# Binder variants against a TIGR04076 family protein

The target is a TIGR04076 family protein from the Terrabacteria group.

Target sequence: MRKNVKITVLRTEYYQDLAEQYAIPNLGMCPFHQKGQVLYSDGINPPEGMCGVAWQDLEPWVRQLSEGGLLQPSGTWLKDDSIGVFACPDGVRPVIFLLEAVD

Starting binder: SYEEKVRRAREELVRKVKASLAILRSFGGKFKALEWSLKEILREAQESDDVARLKVLRHDFKKQMTMYLTMKRGDPAAREALRFHKRLMQ

The predicted pose of the binder on its target:
């Protein structure tokens, strides 16, 4: 039986120096997510409100967590194989997500 | 007037996002995360009175369409949607 996956926005970043050097004028913060936002996935489907580009990168890990409650392979850079900590692919305004399997 | 520039920019972006949503929906939910992103962009564009903000939203729209669909280009539906987007944004 699949587990649901809790997706928590730990923080949103804005690297001013990178934005000034490489981004379009007046970029501003991520329009999709804010710190403390919590979303739930069934492990297969993106939750309502989830940024599509971020979901595409997180989906394999969300699926793994939903199937067995652990990231595979074990021994990642995180001290707990039962969670995921990932950034969206926007290097100027990364959103940092925590992924947790829940019952 | 500035108000007219805002209205014109908003209407153009809204039109493009709505047309893209229609194409994506025709694929029966294959790209649901992309649809959610476009719906949020649409809501924010309809509420904006700022040309600069609308320009940034236009770039976020392009980001979502191009980055998402490029990673799925093994799917013929994604390639079709991407071709539509390129024509739309010319």

Nothing here is measured in a lab: the structures are predictions, and each effect is judged from the computed interface.

## Along the target's loops

Problem: Following A33→L, how does the binder compare with the reference (the best design so far, initially the starting binder)?

Solution: It is predicted to bind worse. A33, on binder helix 2, rests against target P46 and W55, whereas the leucine variant cannot be placed reliably. There is probably little room beyond alanine's methyl group.

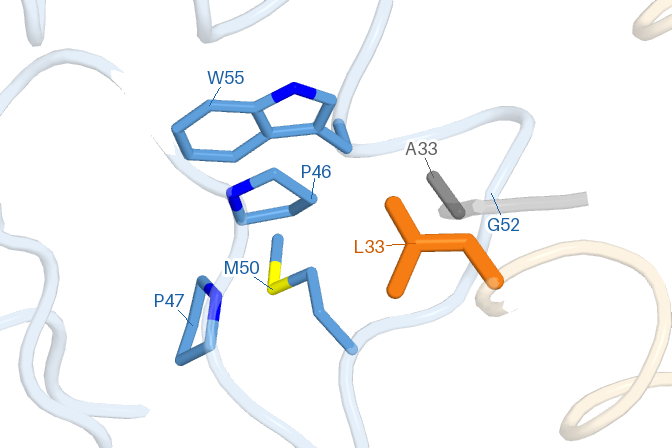
A33→L near target P46 and W55, with the old side chain gray, the new one orange and target residues blue. The close-ups each come from a single predicted structure, whose polar contacts are dashed; a bond that most other predictions lack is treated as absent in the text.

Problem: Is the A52→L variant a stronger or weaker binder than the reference?

Solution: Neither; it is predicted to be about on par. On binder helix 3, alanine and leucine alike only graze target N26, so the added bulk seems to find little use. The reference stays.

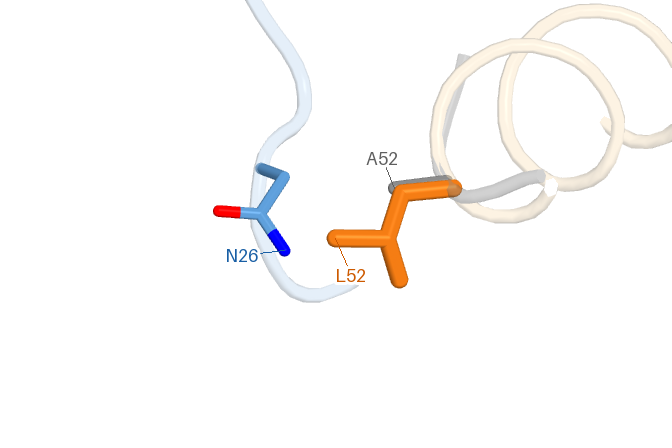
A52→L beside target N26.

Problem: Q64→D: good idea or bad idea for binding?

Solution: Bad idea; predicted binding drops sharply. Q64, on binder helix 3, lies against target F32 and V53 and hydrogen-bonds to the backbone of target G52 and V53. The variant has no dependable binding position. Aspartate is shorter, charged and unable to donate a side-chain hydrogen bond, any of which could matter.

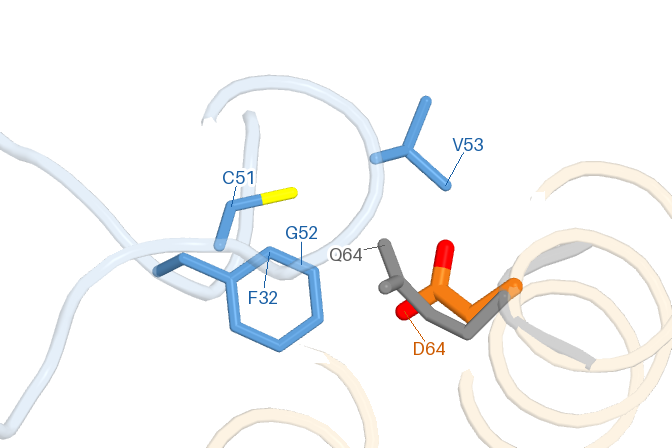
Q64→D, overlaid on the earlier design's pose, with target F32, G52 and V53.

Problem: Following E40→V and R53→E, how does binding compare with the reference?

Solution: Predicted binding is comparable. On binder helix 2, valine keeps glutamate's contact with target F32. On helix 3, binder R53 only brushes target L27 and P31, and E53 makes no lasting contact, so little appears to be lost. Neither replacement is kept.

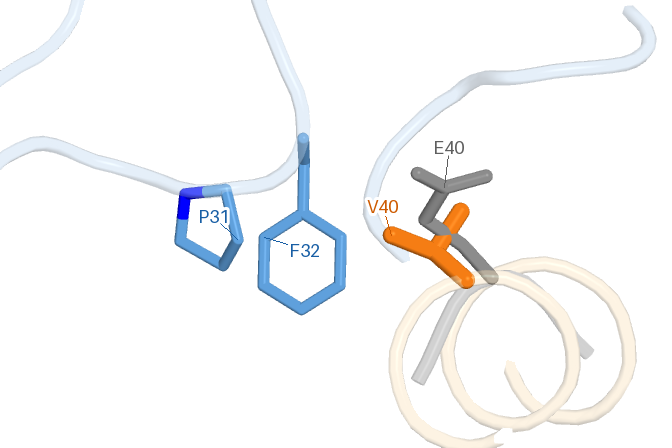
E40→V beside target P31 and F32.

## The face of binder helix 3

Problem: Is the variant with M67→V and Y68→T stronger or weaker than the reference?

Solution: Neither, by prediction, so the reference stays. Binder V67 retains target V53 but gives up P89 and a backbone hydrogen bond to Q56. Binder T68 supplies such a bond and touches target G52 and V53, though it lacks tyrosine's packing against Q56. Binder K63 also reaches target V53. Gains may offset losses.

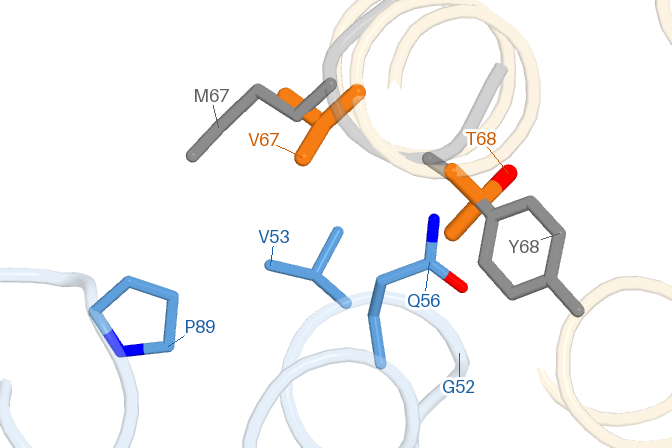
M67→V and Y68→T with target G52, V53, Q56 and P89.

Problem: Is Q64→M a good or bad idea for binding?

Solution: A bad one; modelled binding falls steeply, and no reliable placement emerges. Methionine is close to glutamine in size but lacks the amide that bonds to the backbone of target G52 and V53. Together with Q64→D, this suggests that the site needs glutamine's particular hydrogen bonding.

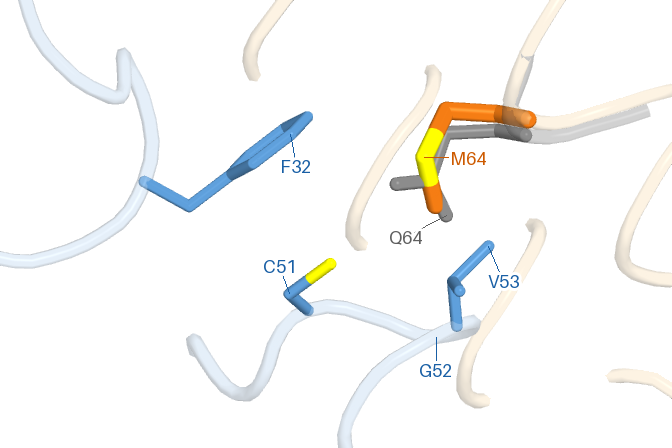
Q64→M with target F32, G52 and V53.

Problem: Following V56→W, how does the binder compare with the reference?

Solution: It is predicted to bind far worse. Binder V56 makes a compact hydrophobic contact with target L27, while the tryptophan variant's docking is uncertain. The large indole ring probably crowds this loop.

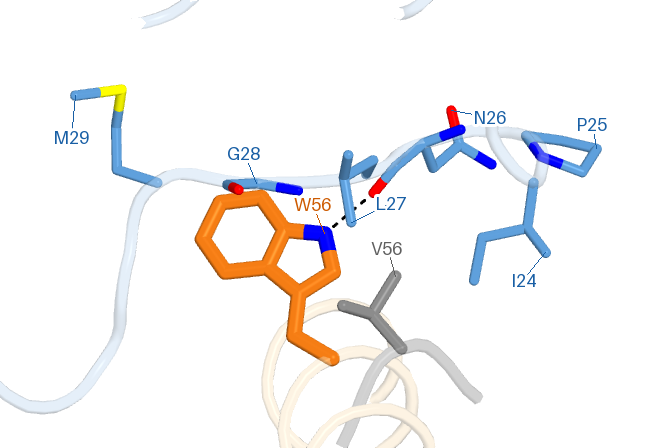
V56→W beside the target loop from I24 to M29.

Problem: Is the M67→I variant stronger or weaker than the reference?

Solution: It is expected to be about level, and methionine stays. Like valine, isoleucine holds target V53 while losing P89 and the backbone hydrogen bond to Q56. A hydrophobic contact with V53 may be enough here.

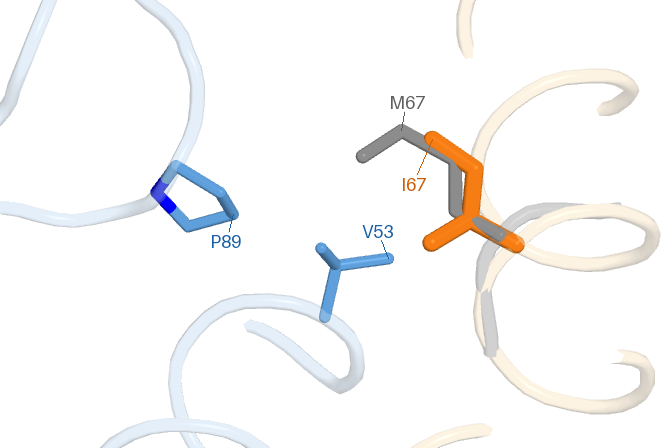
M67→I with target V53 and P89.

Problem: R53→M with K63→L: good idea or bad idea?

Solution: Bad idea; predicted binding drops, and the complex becomes uncertain. Binder K63 forms a salt bridge with target D90, despite the nearby positive charge of target R93, and leucine cannot replace it. Since binder R53 hardly meets the target, the lost bridge is the likelier cause, though neither replacement is tested alone.

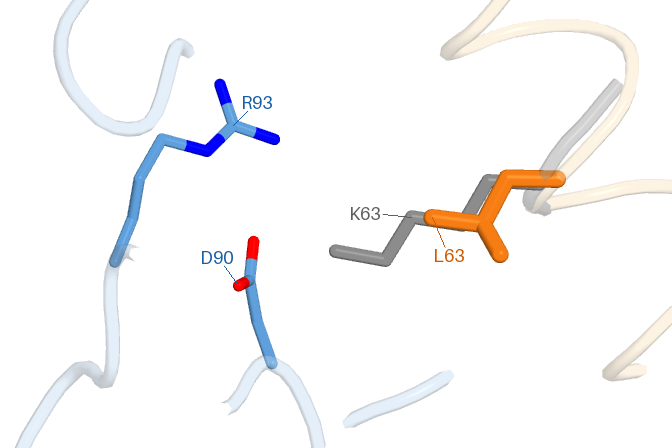
K63→L with target D90 and R93.

## The face of binder helix 2

Problem: Following S37→A, how does binding compare with the reference?

Solution: Computed binding is far worse. Binder S37 touches target F32 and hydrogen-bonds to the backbone of target G52; with alanine, no trustworthy arrangement is found. Only a hydroxyl is removed, which points to that hydrogen bond as an anchor.

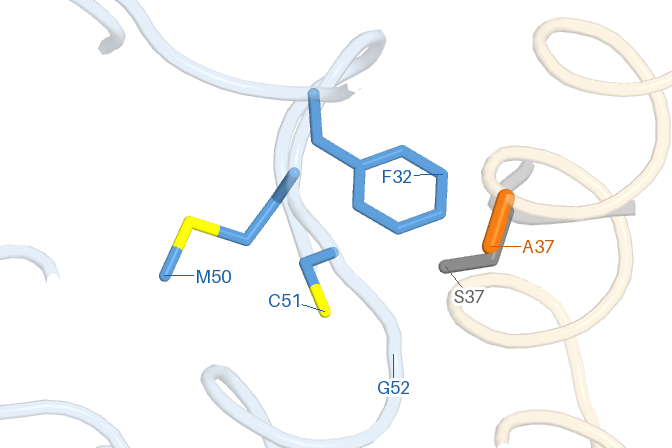
S37→A with target F32, C51 and G52.

Problem: Is the A33→I variant stronger or weaker than the reference?

Solution: Much weaker, by prediction. Alanine's fit against target P46 and W55 gives way to an uncertain placement. Isoleucine and leucine both fare poorly, suggesting that small size matters more here than added hydrophobic surface.

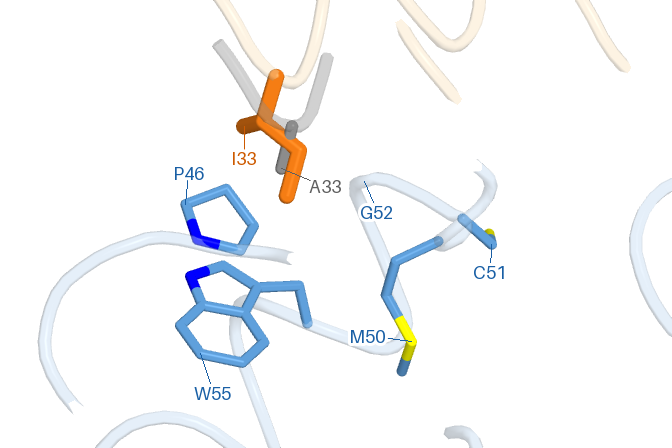
A33→I with target P46, G52 and W55.

Problem: W36→F: good idea or bad idea?

Solution: Neither, really; predicted binding holds steady, and the reference is unchanged. Phenylalanine keeps tryptophan's contacts with target P46 and E48 and adds P47. Either ring appears able to lie along this loop.

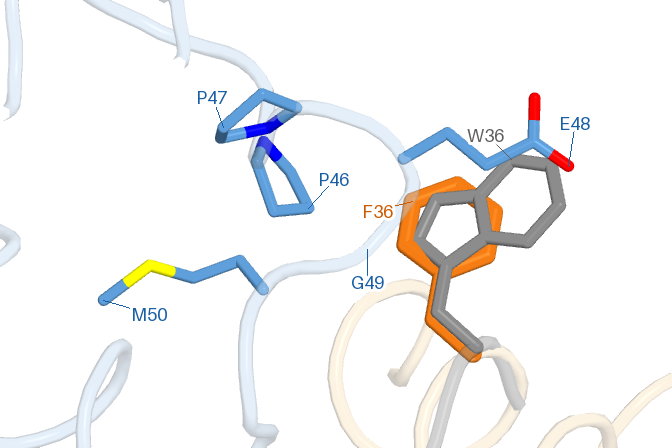
W36→F with target P46, P47 and E48.

Problem: Following E44→L, how does the binder compare with the reference?

Solution: It is predicted to bind far better and becomes the new reference. Both side chains only skim target P31, so the contacts do not explain the gain. Possibly a nonpolar residue is easier than a charged one to shield from water beside proline.

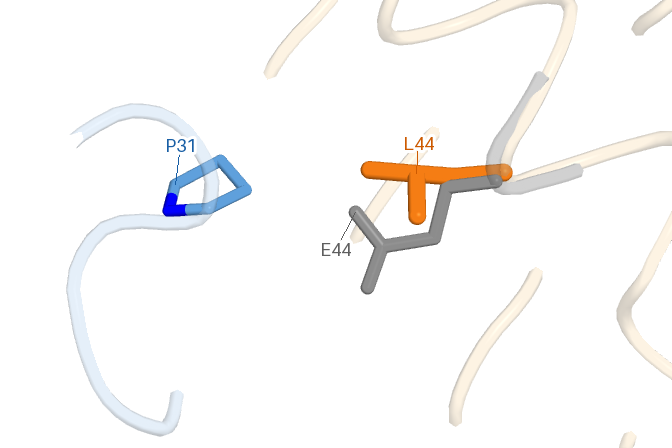
E44→L beside target P31.

## The target's helix and neighbouring loops

Problem: Is the Y68→Q variant stronger or weaker than the reference, which now carries L44?

Solution: Much weaker in the prediction. In this reference, binder Y68 covers target G52 and Q56 and makes a backbone hydrogen bond to Q56. Glutamine touches target G52 and V53 instead. Binder K72 also loses target Q56, and binder Q64 loses its bond to target G52. These combined losses may be responsible, since threonine's earlier showing alongside M67→V suggests that a ring is not essential.

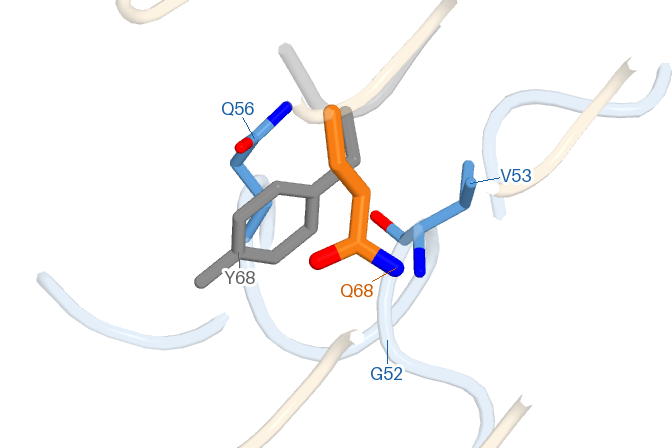
Y68→Q with target G52, V53 and Q56.

Problem: E40→I with M71→K: good idea or bad idea?

Solution: Good idea; predicted affinity rises, and both join L44 in the reference. Binder I40 keeps target F32 and adds G49. On helix 3, binder K71 retains methionine's contact with target Q56 and gains a salt bridge to D57. Hydrophobic packing and charge pairing could both help, but their shares cannot be separated.

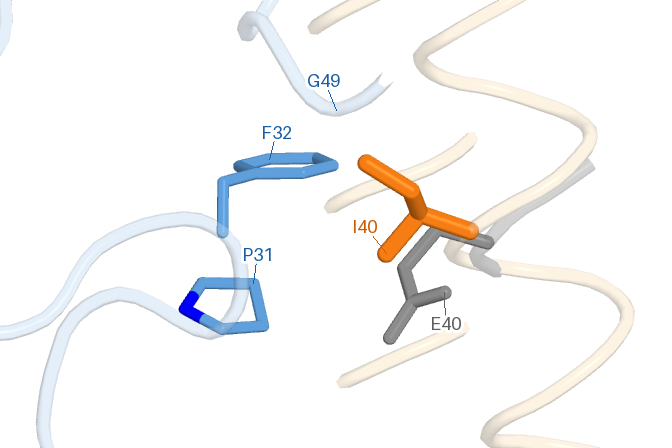
E40→I with target P31, F32 and G49.

Problem: Following W36→V and S37→F, how does binding compare with the reference?

Solution: Modelled binding is far worse. Binder V36 keeps target E48 but loses P46. Binder F37 meets target F32, C51 and G52 without serine's hydrogen bond. Target F32 trades binder I40 and Q64 for L44 and D60, and D60 leaves target P31. Given S37→A, the missing hydroxyl is a likely cause, perhaps compounded by bulk, although V36 could contribute.

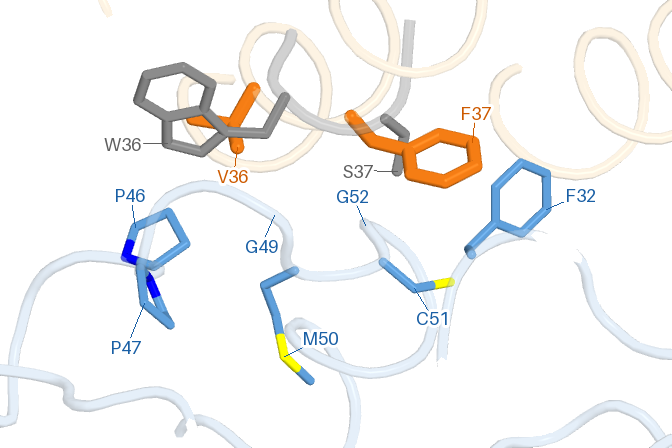
W36→V and S37→F with target F32, P46, C51 and G52.

Problem: Is the variant with I40→V and D60→K stronger or weaker than the reference?

Solution: It is expected to be much weaker. Binder V40 keeps target F32 but loses G49. On helix 3, binder K60 still touches target P31, but aspartate's salt bridge with target R93 becomes a meeting of like charges, and binder K63 no longer lies near R93. Valine is tolerated at position 40 in an earlier pair, so the charge reversal is the likelier cause.

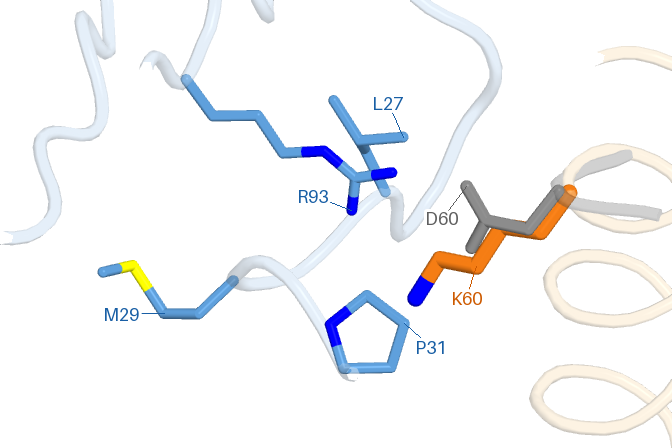
D60→K with target L27, P31 and R93.

Problem: W36→N: good idea or bad idea?

Solution: Good idea; computed affinity rises, and N36 enters the reference. Asparagine keeps tryptophan's contact with target E48 and loses P46, so the contacts leave the gain unexplained. A small polar group may suit the surroundings of that glutamate.

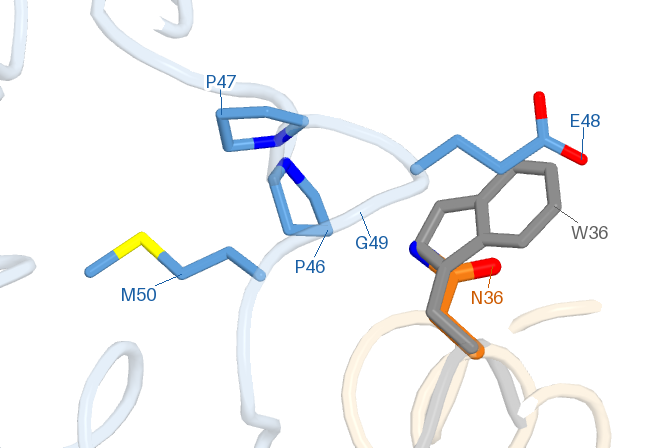
W36→N with target P46, E48 and G49.

## The whole interface

The best design overall carries W36→N, E40→I, E44→L and M71→K, and is predicted to bind far better than the starting binder.

Final sequence: SYEEKVRRAREELVRKVKASLAILRSFGGKFKALENSLKIILRLAQESDDVARLKVLRHDFKKQMTMYLTKKRGDPAAREALRFHKRLMQ

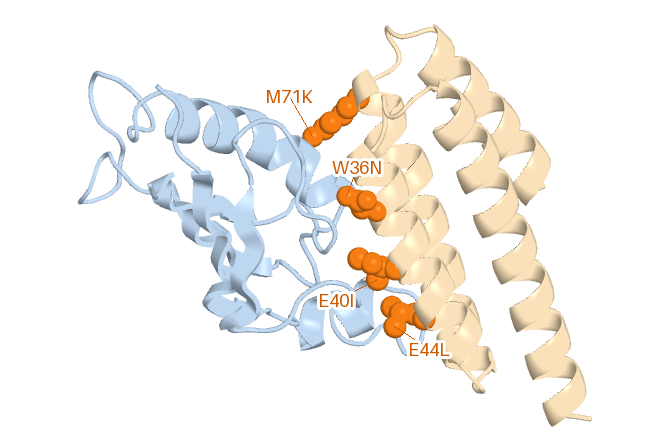
The final complex, with the target pale blue, the binder pale orange and side chains that differ from the start as orange spheres.

The predictions favor two polar anchors on the binder, S37 and Q64, which in the final model bond to the backbone of target G52 and V53, respectively. Nearby, they favor hydrophobic binder residues: I40 and I41 against target F32, and L44, which now rests on target P31. Complementary charges pair binder D60 with target R93, binder K63 with target D90, and binder K71 with target D57, although each is tested only alongside another replacement.

Elsewhere on the binder, the predictions favor a tiny side chain at 33, a compact hydrophobic one at 56, and asparagine over tryptophan at 36. Position 67 accepts several hydrophobic residues, while 68 takes tyrosine or, with V67, threonine. They disfavor bulk at 33 or 56, glutamine at 68, removing either polar anchor, and probably breaking the salt bridges at 60 and 63.